# Fitting a nanobody to an Imm8 family immunity protein

The surface covered by this nanobody brought together a helix, a strand and an adjoining loop of its target, an Imm8 family immunity protein from Gammaproteobacteria. It offered hydrophobic side chains for packing and exposed backbone for hydrogen bonds, with charged residues nearby. All structures and binding outcomes described here were predicted by computation, and none was measured experimentally.

Target sequence: RYITRKVRLKPEVKSYDCIDYDPIDTYKFDDPDDVDFWINFTIGPVDFDGGDNFQVRVATFSNIGRNESPRHCILIDKFSFSQVISKVSEFLSKCEGRDWEEVSIKLSEFMCWEFQDYKPYREE

Starting nanobody: QVQLQESGGGLVQAGGSLRLSCAASGSISGDDYMGWYRQAPGKQREFVAISYEPNMYYAGSVKGRFTISRDNAKNTVYLQMNSLEPEDTAVYYCNVFTPTSGYWGQGTQVTVSA

The two are predicted to dock like this:
Amino acid sequence: RYITRKVRLKPEVKSYDCIDYDPIDTYKFDDPDDVDFWINFTIGPVDFDGGDNFQVRVATFSNIGRNESPRHCILIDKFSFSQVISKVSEFLSKCEGRDWEEVSIKLSEFMCWEFQDYKPYREE
Amino acid sequence: QVQLQESGGGLVQAGGSLRLSCAASGSISGDDYMGWYRQAPGKQREFVAISYEPNMYYAGSVKGRFTISRDNAKNTVYLQMNSLEPEDTAVYYCNVFTPTSGYWGQGTQVTVSA
């Protein structure tokens, strides 16, 4: 019995947190039309415990300047945690892979992966 | 990668209408944001409208007066501006946001005289 391609790994959100607004899922914003902050998502394979940390910027359209990259940003008109989760779920649906390295590389197109381009500082 | 060319700006009297067009060259997907920002003299660039299909989003100051539309076959976004006011005077910039990059046109001047 030798090798055929197995069922692909699927990512899922394991947990989330936000340093600036805790708890982020129920936080009541004074001005949801004007936000610009980062949310952390712990994402790992379905049926496995744990995951890696991925950070995504959430910004309203008014907060993206000409010289800023929209990389790893969810652009919205008004903050809604349900909209953010829906967008993250949409990203995840595009990120199946044969192993976690492949999944993580795909996820890093949409979110800032904690191991993205990591180099020890002194070795540069 | 993505080049943007605006057209349709000009001088118009208050209460008038203009239609801006922006043609994009390069690869644009339905998952990309296409839209318009503007900058008046001495002010910061401000959001006007953005299309992220099937949704359209507008700044509060232009809702009901401006309409964004998109023709994906032509890689073109339009801004229909009605009931123009002197406060709408600005350089209007077309933009595209992909997941990784922002692209901006050179701008087209809209001047609304009283």
């Amino acid at each position: 019995r030798y090798i055929t391609r197995k069922v692909r790994l699927k990512p899922e959100v394991k947990s989330y947190d936000c340093i600036d607004y805790d708890p982020i899922d129920t936080y009541k914003f004074d001005d949801p039309d004007d936000v610009d902050f980062w949310i952390n998502f712990t994402i790992g394979p379905v049926d496995f415990d744990g995951g890696d940390n991925f950070q995504v910027r959430v910004a309203t359209f008014s907060n993206i300047g000409r010289n800023e990259s929209p990389r790893h940003c969810i652009l919205i008109d008004k903050f809604s945690f349900s909209q953010v989760i829906s967008k993250v779920s949409e990203f995840l649906s595009k990120c199946e892979g044969r192993d976690w390295e492949e999944v993580s590389i795909k996820l890093s197109e949409f979110m800032c992966w904690e191991f993205q381009d990591y180099k020890p500082y002194r070795e540069e | 990668q993505v080049q943007l060319q605006e057209s349709g700006g000009g001088l118009v009297q208050a209460g008038g209408s203009l239609r801006l067009s922006c043609a994009a060259s390069g690869s644009i997907s339905g998952d990309d944001y296409m839209g318009w920002y503007r900058q008046a003299p001495g002010k910061q660039r401000e959001f006007v409208a953005i299309s992220y299909e099937p949704n359209m989003y507008y700044a509060g100051s232009v809702k009901g007066r401006f309409t964004i539309s998109r023709d994906n076959a032509k890689n073109t976004v339009y801004l229909q501006m009605n009931s123009l006011e002197p406060e709408d005077t600005a350089v209007y910039y077309c933009n595209v946001f992909t997941p990784t990059s922002g692209y901006w046109g050179q701008g087209t001047q809209v001047t609304v005289s009283a």

Numbering runs sequentially along each chain and follows no antibody scheme. In the starting design, the first lead, binder Tyr33, Phe47, Ile50 and Tyr57 gathered around target Phe61. Binder Phe97, in the third complementarity-determining region (CDR3), lay against target Ile64, Pro70 and Leu75.

## 1. Phe97 to Trp, Thr100 to Glu

Changing Phe97 to Trp and Thr100 to Glu in CDR3 was predicted to weaken binding. Phe97 had supplied hydrophobic packing, and the Thr100 backbone a hydrogen bond to target Ser69. The variant could not be placed reliably, so neither the larger ring nor the new charge could be singled out.

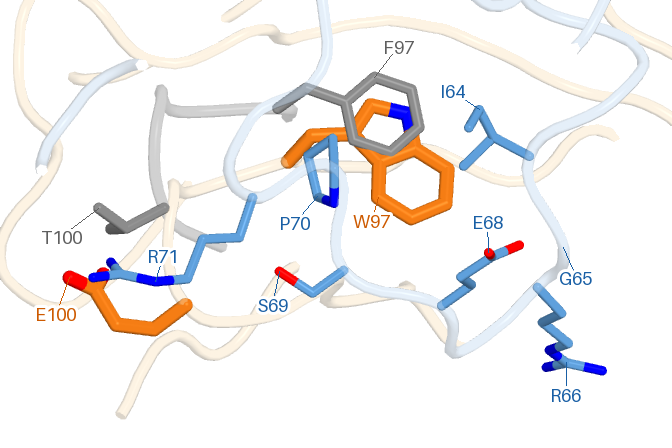
Phe97 to Trp and Thr100 to Glu, with old side chains gray, new ones orange, and target residues including Ile64, Ser69 and Pro70 blue. Only one of the repeated predictions is pictured each time, with dashes for its possible hydrogen bonds; a bond that most other predictions lack is treated as absent in the text.

## 2. Tyr52 to Asn, Ser101 to Glu

With Tyr52 to Asn in CDR2 and Ser101 to Glu in CDR3, the variant came out ahead in the prediction and became the current lead. Position 52 lost its hydrogen bond to target Lys87, while Glu101, like serine, only grazed target Pro70. Binder Phe47 gained packing against target Ser62, but contacts at the substituted positions did not explain the improvement.

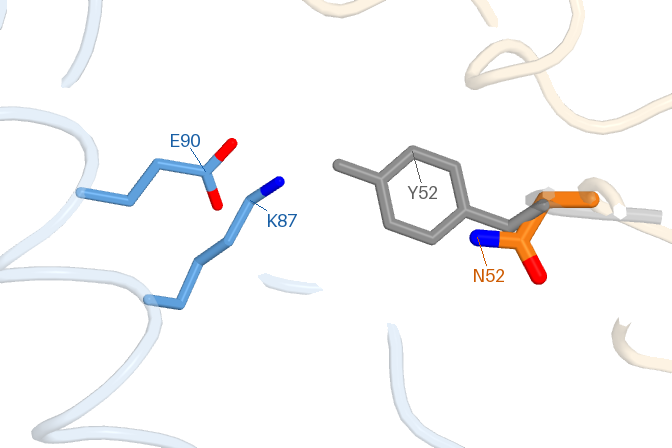
Tyr52 to Asn beside target Lys87 and Glu90.

## 3. Pro99 to Leu, Gly102 to Ile

The CDR3 pair Pro99 to Leu and Gly102 to Ile was expected to hurt. Both original residues had scarcely met the target, whereas Leu99 reached target Phe110 and Ile102 rested on target Pro70. However, binder Phe97 lost Pro70 and binder Phe47 lost target Ser62, suggesting that new packing came at the expense of old.

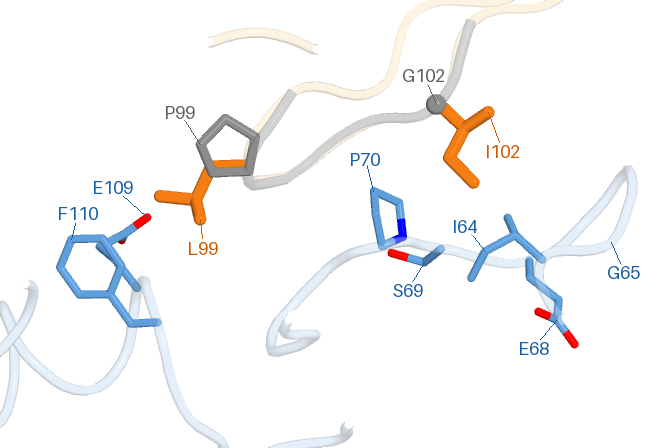
Pro99 to Leu and Gly102 to Ile with target Pro70, Glu109 and Phe110.

## 4. Ile50 to Leu, Tyr57 to Phe

Ile50 to Leu and Tyr57 to Phe, both in CDR2, left predicted binding about the same and were not kept. Both positions still touched target Phe61, and position 57 retained target Asp77. The tyrosine hydroxyl therefore seemed dispensable.

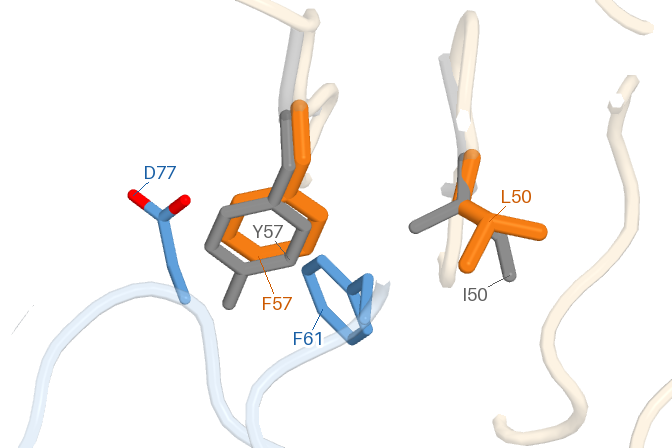
Ile50 to Leu and Tyr57 to Phe near target Phe61 and Asp77.

## 5. Pro99 to Trp, Thr100 to Gln

The variant carrying Pro99 to Trp and Thr100 to Gln fell behind the current lead in the prediction. Trp99 spread across target Phe91, Glu109 and Phe110. Yet position 100 gave up its backbone hydrogen bond to target Ser69 and its packing against target Arg71, and binder Phe47 left target Ser62. Those losses may have outweighed the larger footprint.

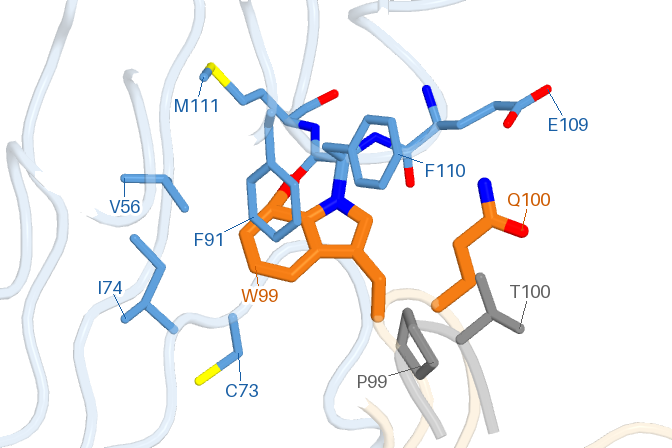
Pro99 to Trp and Thr100 to Gln with target Phe91, Glu109 and Phe110.

## 6. Phe97 to Met, Thr98 to Val

Phe97 to Met with Thr98 to Val was predicted to weaken binding greatly. Methionine kept the ring's target partners, while position 98 lost a faint touch on target Pro70. Binder Tyr37 gained target Ile64, but the packing on target Ser62 and the hydrogen bond to target Ser69 disappeared. These modest shifts did not readily explain so large a decline.

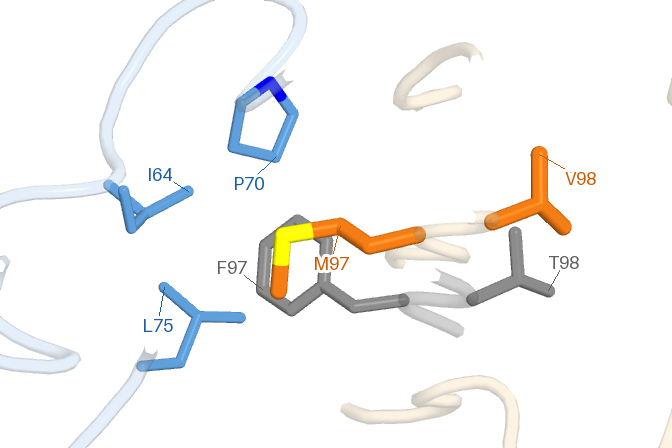
Phe97 to Met and Thr98 to Val beside target Ile64, Pro70 and Leu75.

## 7. Phe97 to Ile, Pro99 to Leu

Combining Phe97 to Ile with Pro99 to Leu came out about level in the prediction, so the current lead stayed. The smaller Ile97 held target Pro70 and Leu75 but released Ile64, and Leu99 reached target Glu109. The Ser62 and Ser69 interactions on the target vanished again, so their loss alone was unlikely to explain variant 6.

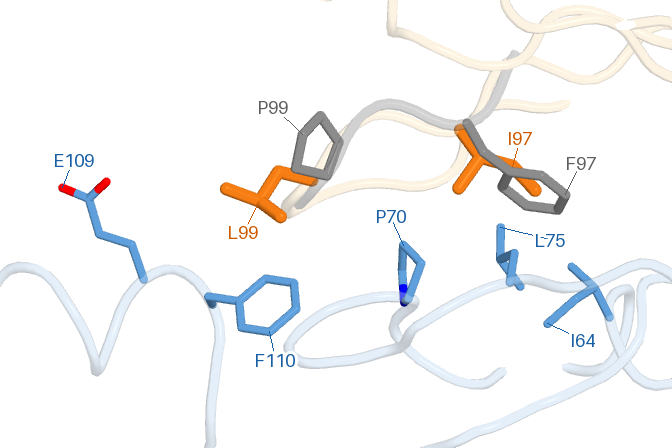
Phe97 to Ile and Pro99 to Leu with target Pro70, Leu75 and Glu109.

## 8. Phe97 to Ile, Gly102 to Gln

Pairing Phe97 to Ile with Gly102 to Gln was predicted to strengthen binding, and both were carried forward. Ile97 again held target Pro70 and Leu75, and the bond to target Ser69 was again lost. Where glycine had offered almost nothing, Gln102 lay against target Ile64 and Pro70 and hydrogen-bonded to the backbone of Gly65 and Glu68.

Comparison with variant 7 pointed toward glutamine, although position 99 also differed. Its amide can both donate and accept hydrogen bonds, which suits exposed loop backbone.

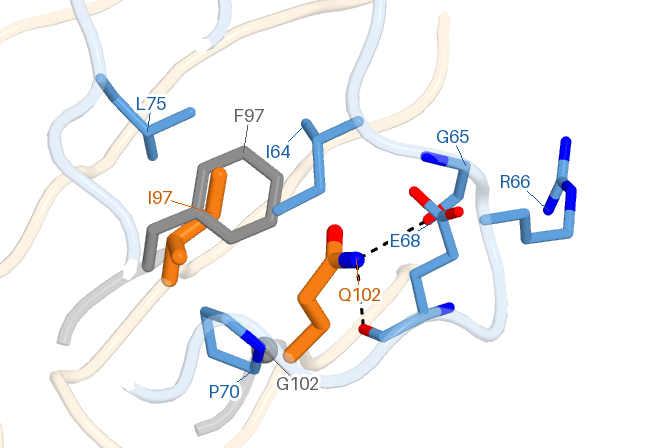
Phe97 to Ile and Gly102 to Gln among target Ile64, Gly65, Glu68, Pro70 and Leu75.

## 9. Tyr57 to Lys, Thr98 to Ile

Tyr57 to Lys and Thr98 to Ile gave a variant expected to be a much weaker binder. Lys57 still met target Phe61 and Asp77, position 98 remained marginal, and binder Pro99 gained a backbone hydrogen bond with target Arg71. The contacts left the drop unexplained. A charge beside Phe61 might have been costly, or Thr98 might have supported the shape of CDR3, consistent with variant 6.

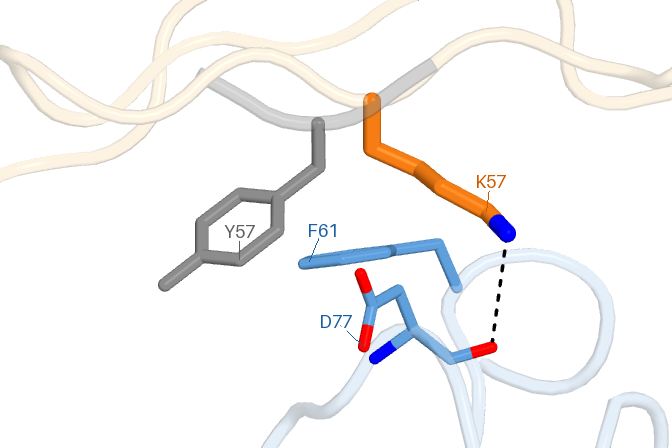
Tyr57 to Lys beside target Phe61 and Asp77.

## 10. Tyr57 to Ile, Gln102 to Ser

Together, Tyr57 to Ile and Gln102 to Ser were expected to hurt. Ile57 preserved contact with target Phe61 and Asp77, but Ser102 only brushed target Glu68 and Pro70. Serine was probably too short to reproduce glutamine's packing and hydrogen bonds, though losing the ring at 57 may also have mattered.

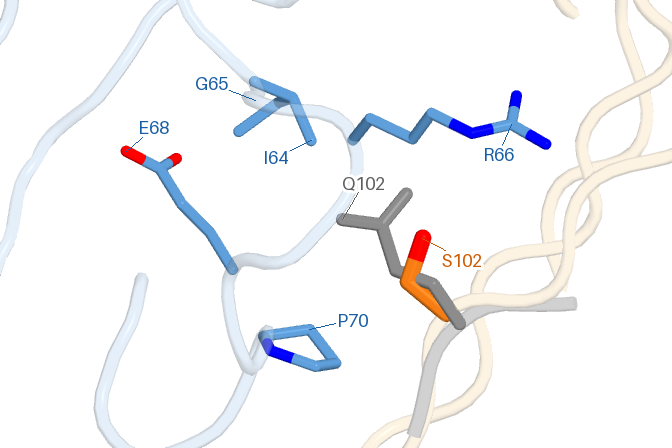
Gln102 to Ser near target Ile64, Gly65, Glu68 and Pro70.

## 11. Ile97 to Ala, Glu101 to Leu

The prediction put Ile97 to Ala with Glu101 to Leu far behind the current lead. No dependable binding arrangement emerged. Ile97 had covered target Pro70 and Leu75 while Glu101 had been peripheral, making lost hydrophobic bulk at 97 a plausible but unisolated cause.

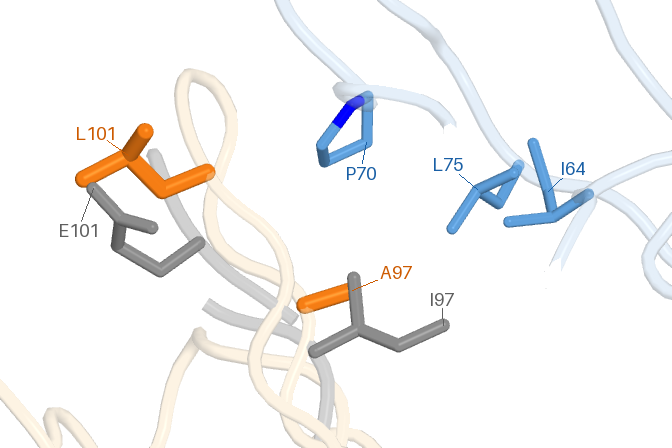
Ile97 to Ala and Glu101 to Leu with target Ile64, Pro70 and Leu75.

## 12. Ile97 to Glu, Thr100 to Asp

Ile97 to Glu and Thr100 to Asp were predicted to weaken binding sharply. The variant's position on the target was uncertain. Thr100 had leaned on target Arg71, where an acid might seem welcome, but burying a carboxylate at 97 against target Pro70 and Leu75 would probably strip away its water without compensation.

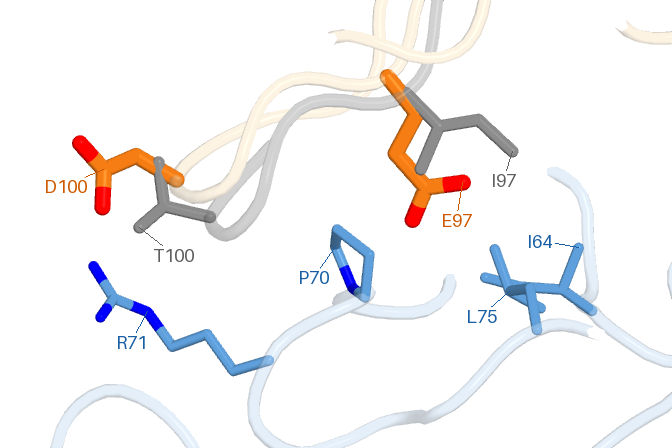
Ile97 to Glu and Thr100 to Asp, overlaid on the earlier design's pose, with target Pro70, Arg71 and Leu75.

## 13. Tyr33 to His, Gln102 to Lys

With Tyr33 to His in CDR1 and Gln102 to Lys, the nanobody was expected to be a weaker binder. His33 retained target Phe61 and Leu75, while Lys102 moved its position's hydrogen bonds to the backbone of target Ile64 and Asn67. Binder Ile97 and Trp104 gained some packing, but binder Arg45 and Trp104 lost their bonds to the target backbone, and Arg45 left target Arg66. Lysine may have disturbed how the framework held this loop.

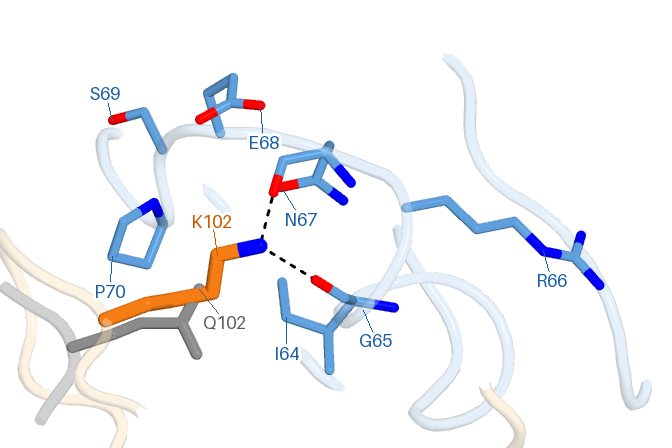
Gln102 to Lys along the target loop from Ile64 to Pro70.

## 14. Tyr33 to Asp, Thr100 to Asn

Tyr33 to Asp plus Thr100 to Asn came out far behind in the prediction. Tyr33 had covered target Phe61 and Leu75, and Thr100 had touched target Arg71, but the new contacts could not be assigned with confidence. A short, charged aspartate was probably a poor substitute for a ring on that hydrophobic patch.

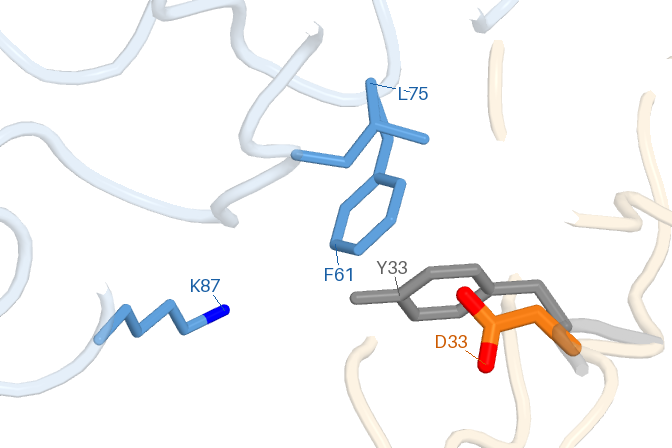
Tyr33 to Asp, superimposed on the earlier design's pose, near target Phe61, Leu75 and Lys87.

## 15. Ile50 to Leu, Pro99 to Gln

Ile50 to Leu and Pro99 to Gln made little difference to predicted binding, leaving the current lead in place. Leucine again maintained contact with target Phe61. Gln99 extended beyond proline's reach toward target Phe91, Glu109 and Phe110, but only skimmed them.

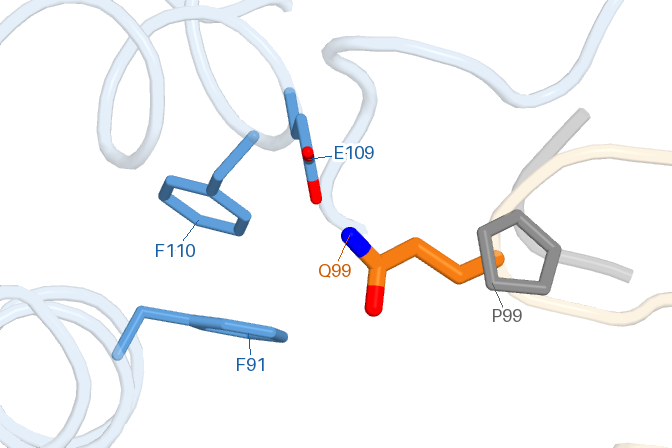
Pro99 to Gln with target Phe91, Glu109 and Phe110.

## 16. Pro99 to Leu, Thr100 to Phe

Pro99 to Leu with Thr100 to Phe was expected to help, and this variant became the current lead. Leu99 replaced proline's glancing contacts with packing against target Phe110. Phe100 kept target Arg71 and added Glu109, plausibly by offering a flat face to their long side chains. Leu99 had appeared twice before without a gain, so any benefit from it probably depended on its neighbours.

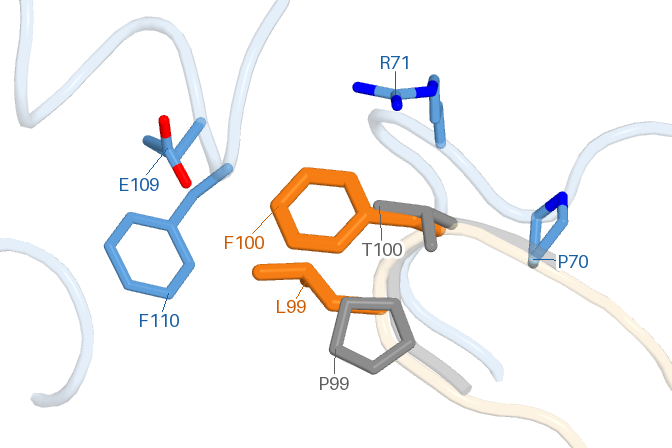
Pro99 to Leu and Thr100 to Phe beside target Pro70, Arg71, Glu109 and Phe110.

## The resulting design and the target's preferences

Variant 16 was the best overall, far ahead of the start in the prediction and with a confidently modelled interface. It carried Tyr52 to Asn, Phe97 to Ile, Pro99 to Leu, Thr100 to Phe, Ser101 to Glu and Gly102 to Gln.

Final nanobody: QVQLQESGGGLVQAGGSLRLSCAASGSISGDDYMGWYRQAPGKQREFVAISNEPNMYYAGSVKGRFTISRDNAKNTVYLQMNSLEPEDTAVYYCNVITLFEQYWGQGTQVTVSA

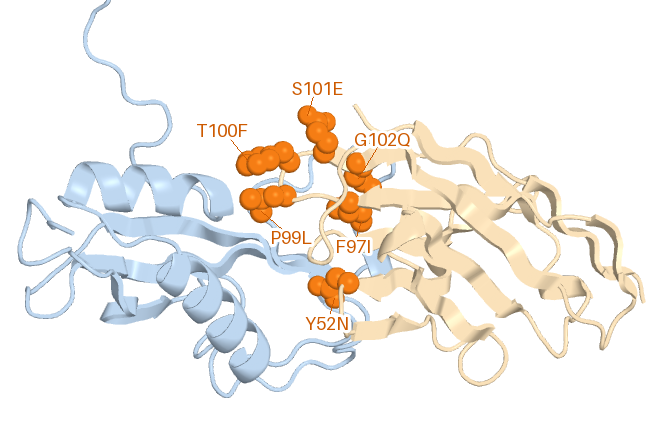
The whole final complex, with the target pale blue, the binder pale orange and side chains that differ from the start as orange spheres.

The predictions favored hydrophobic cover for target Phe61, Pro70 and Leu75, supplied by binder Tyr33, Phe47, Ile50, Tyr57 and Ile97, with Leu50 and Phe57 tolerated. Along the target backbone they favored hydrogen bonds from binder Gln102, alongside those of Tyr33, Tyr37, Arg45 and Trp104. In that setting, binder Leu99 and Phe100 together extended the interface to target Glu109 and Phe110.

The predictions disfavored variants with charge at binder positions 33, 57 or 97, small side chains replacing Ile97 or Gln102, or hydrophobic replacements for Thr98, although each was tested alongside another substitution. They also argued against adding contacts that displaced the framework's hold on the target loop.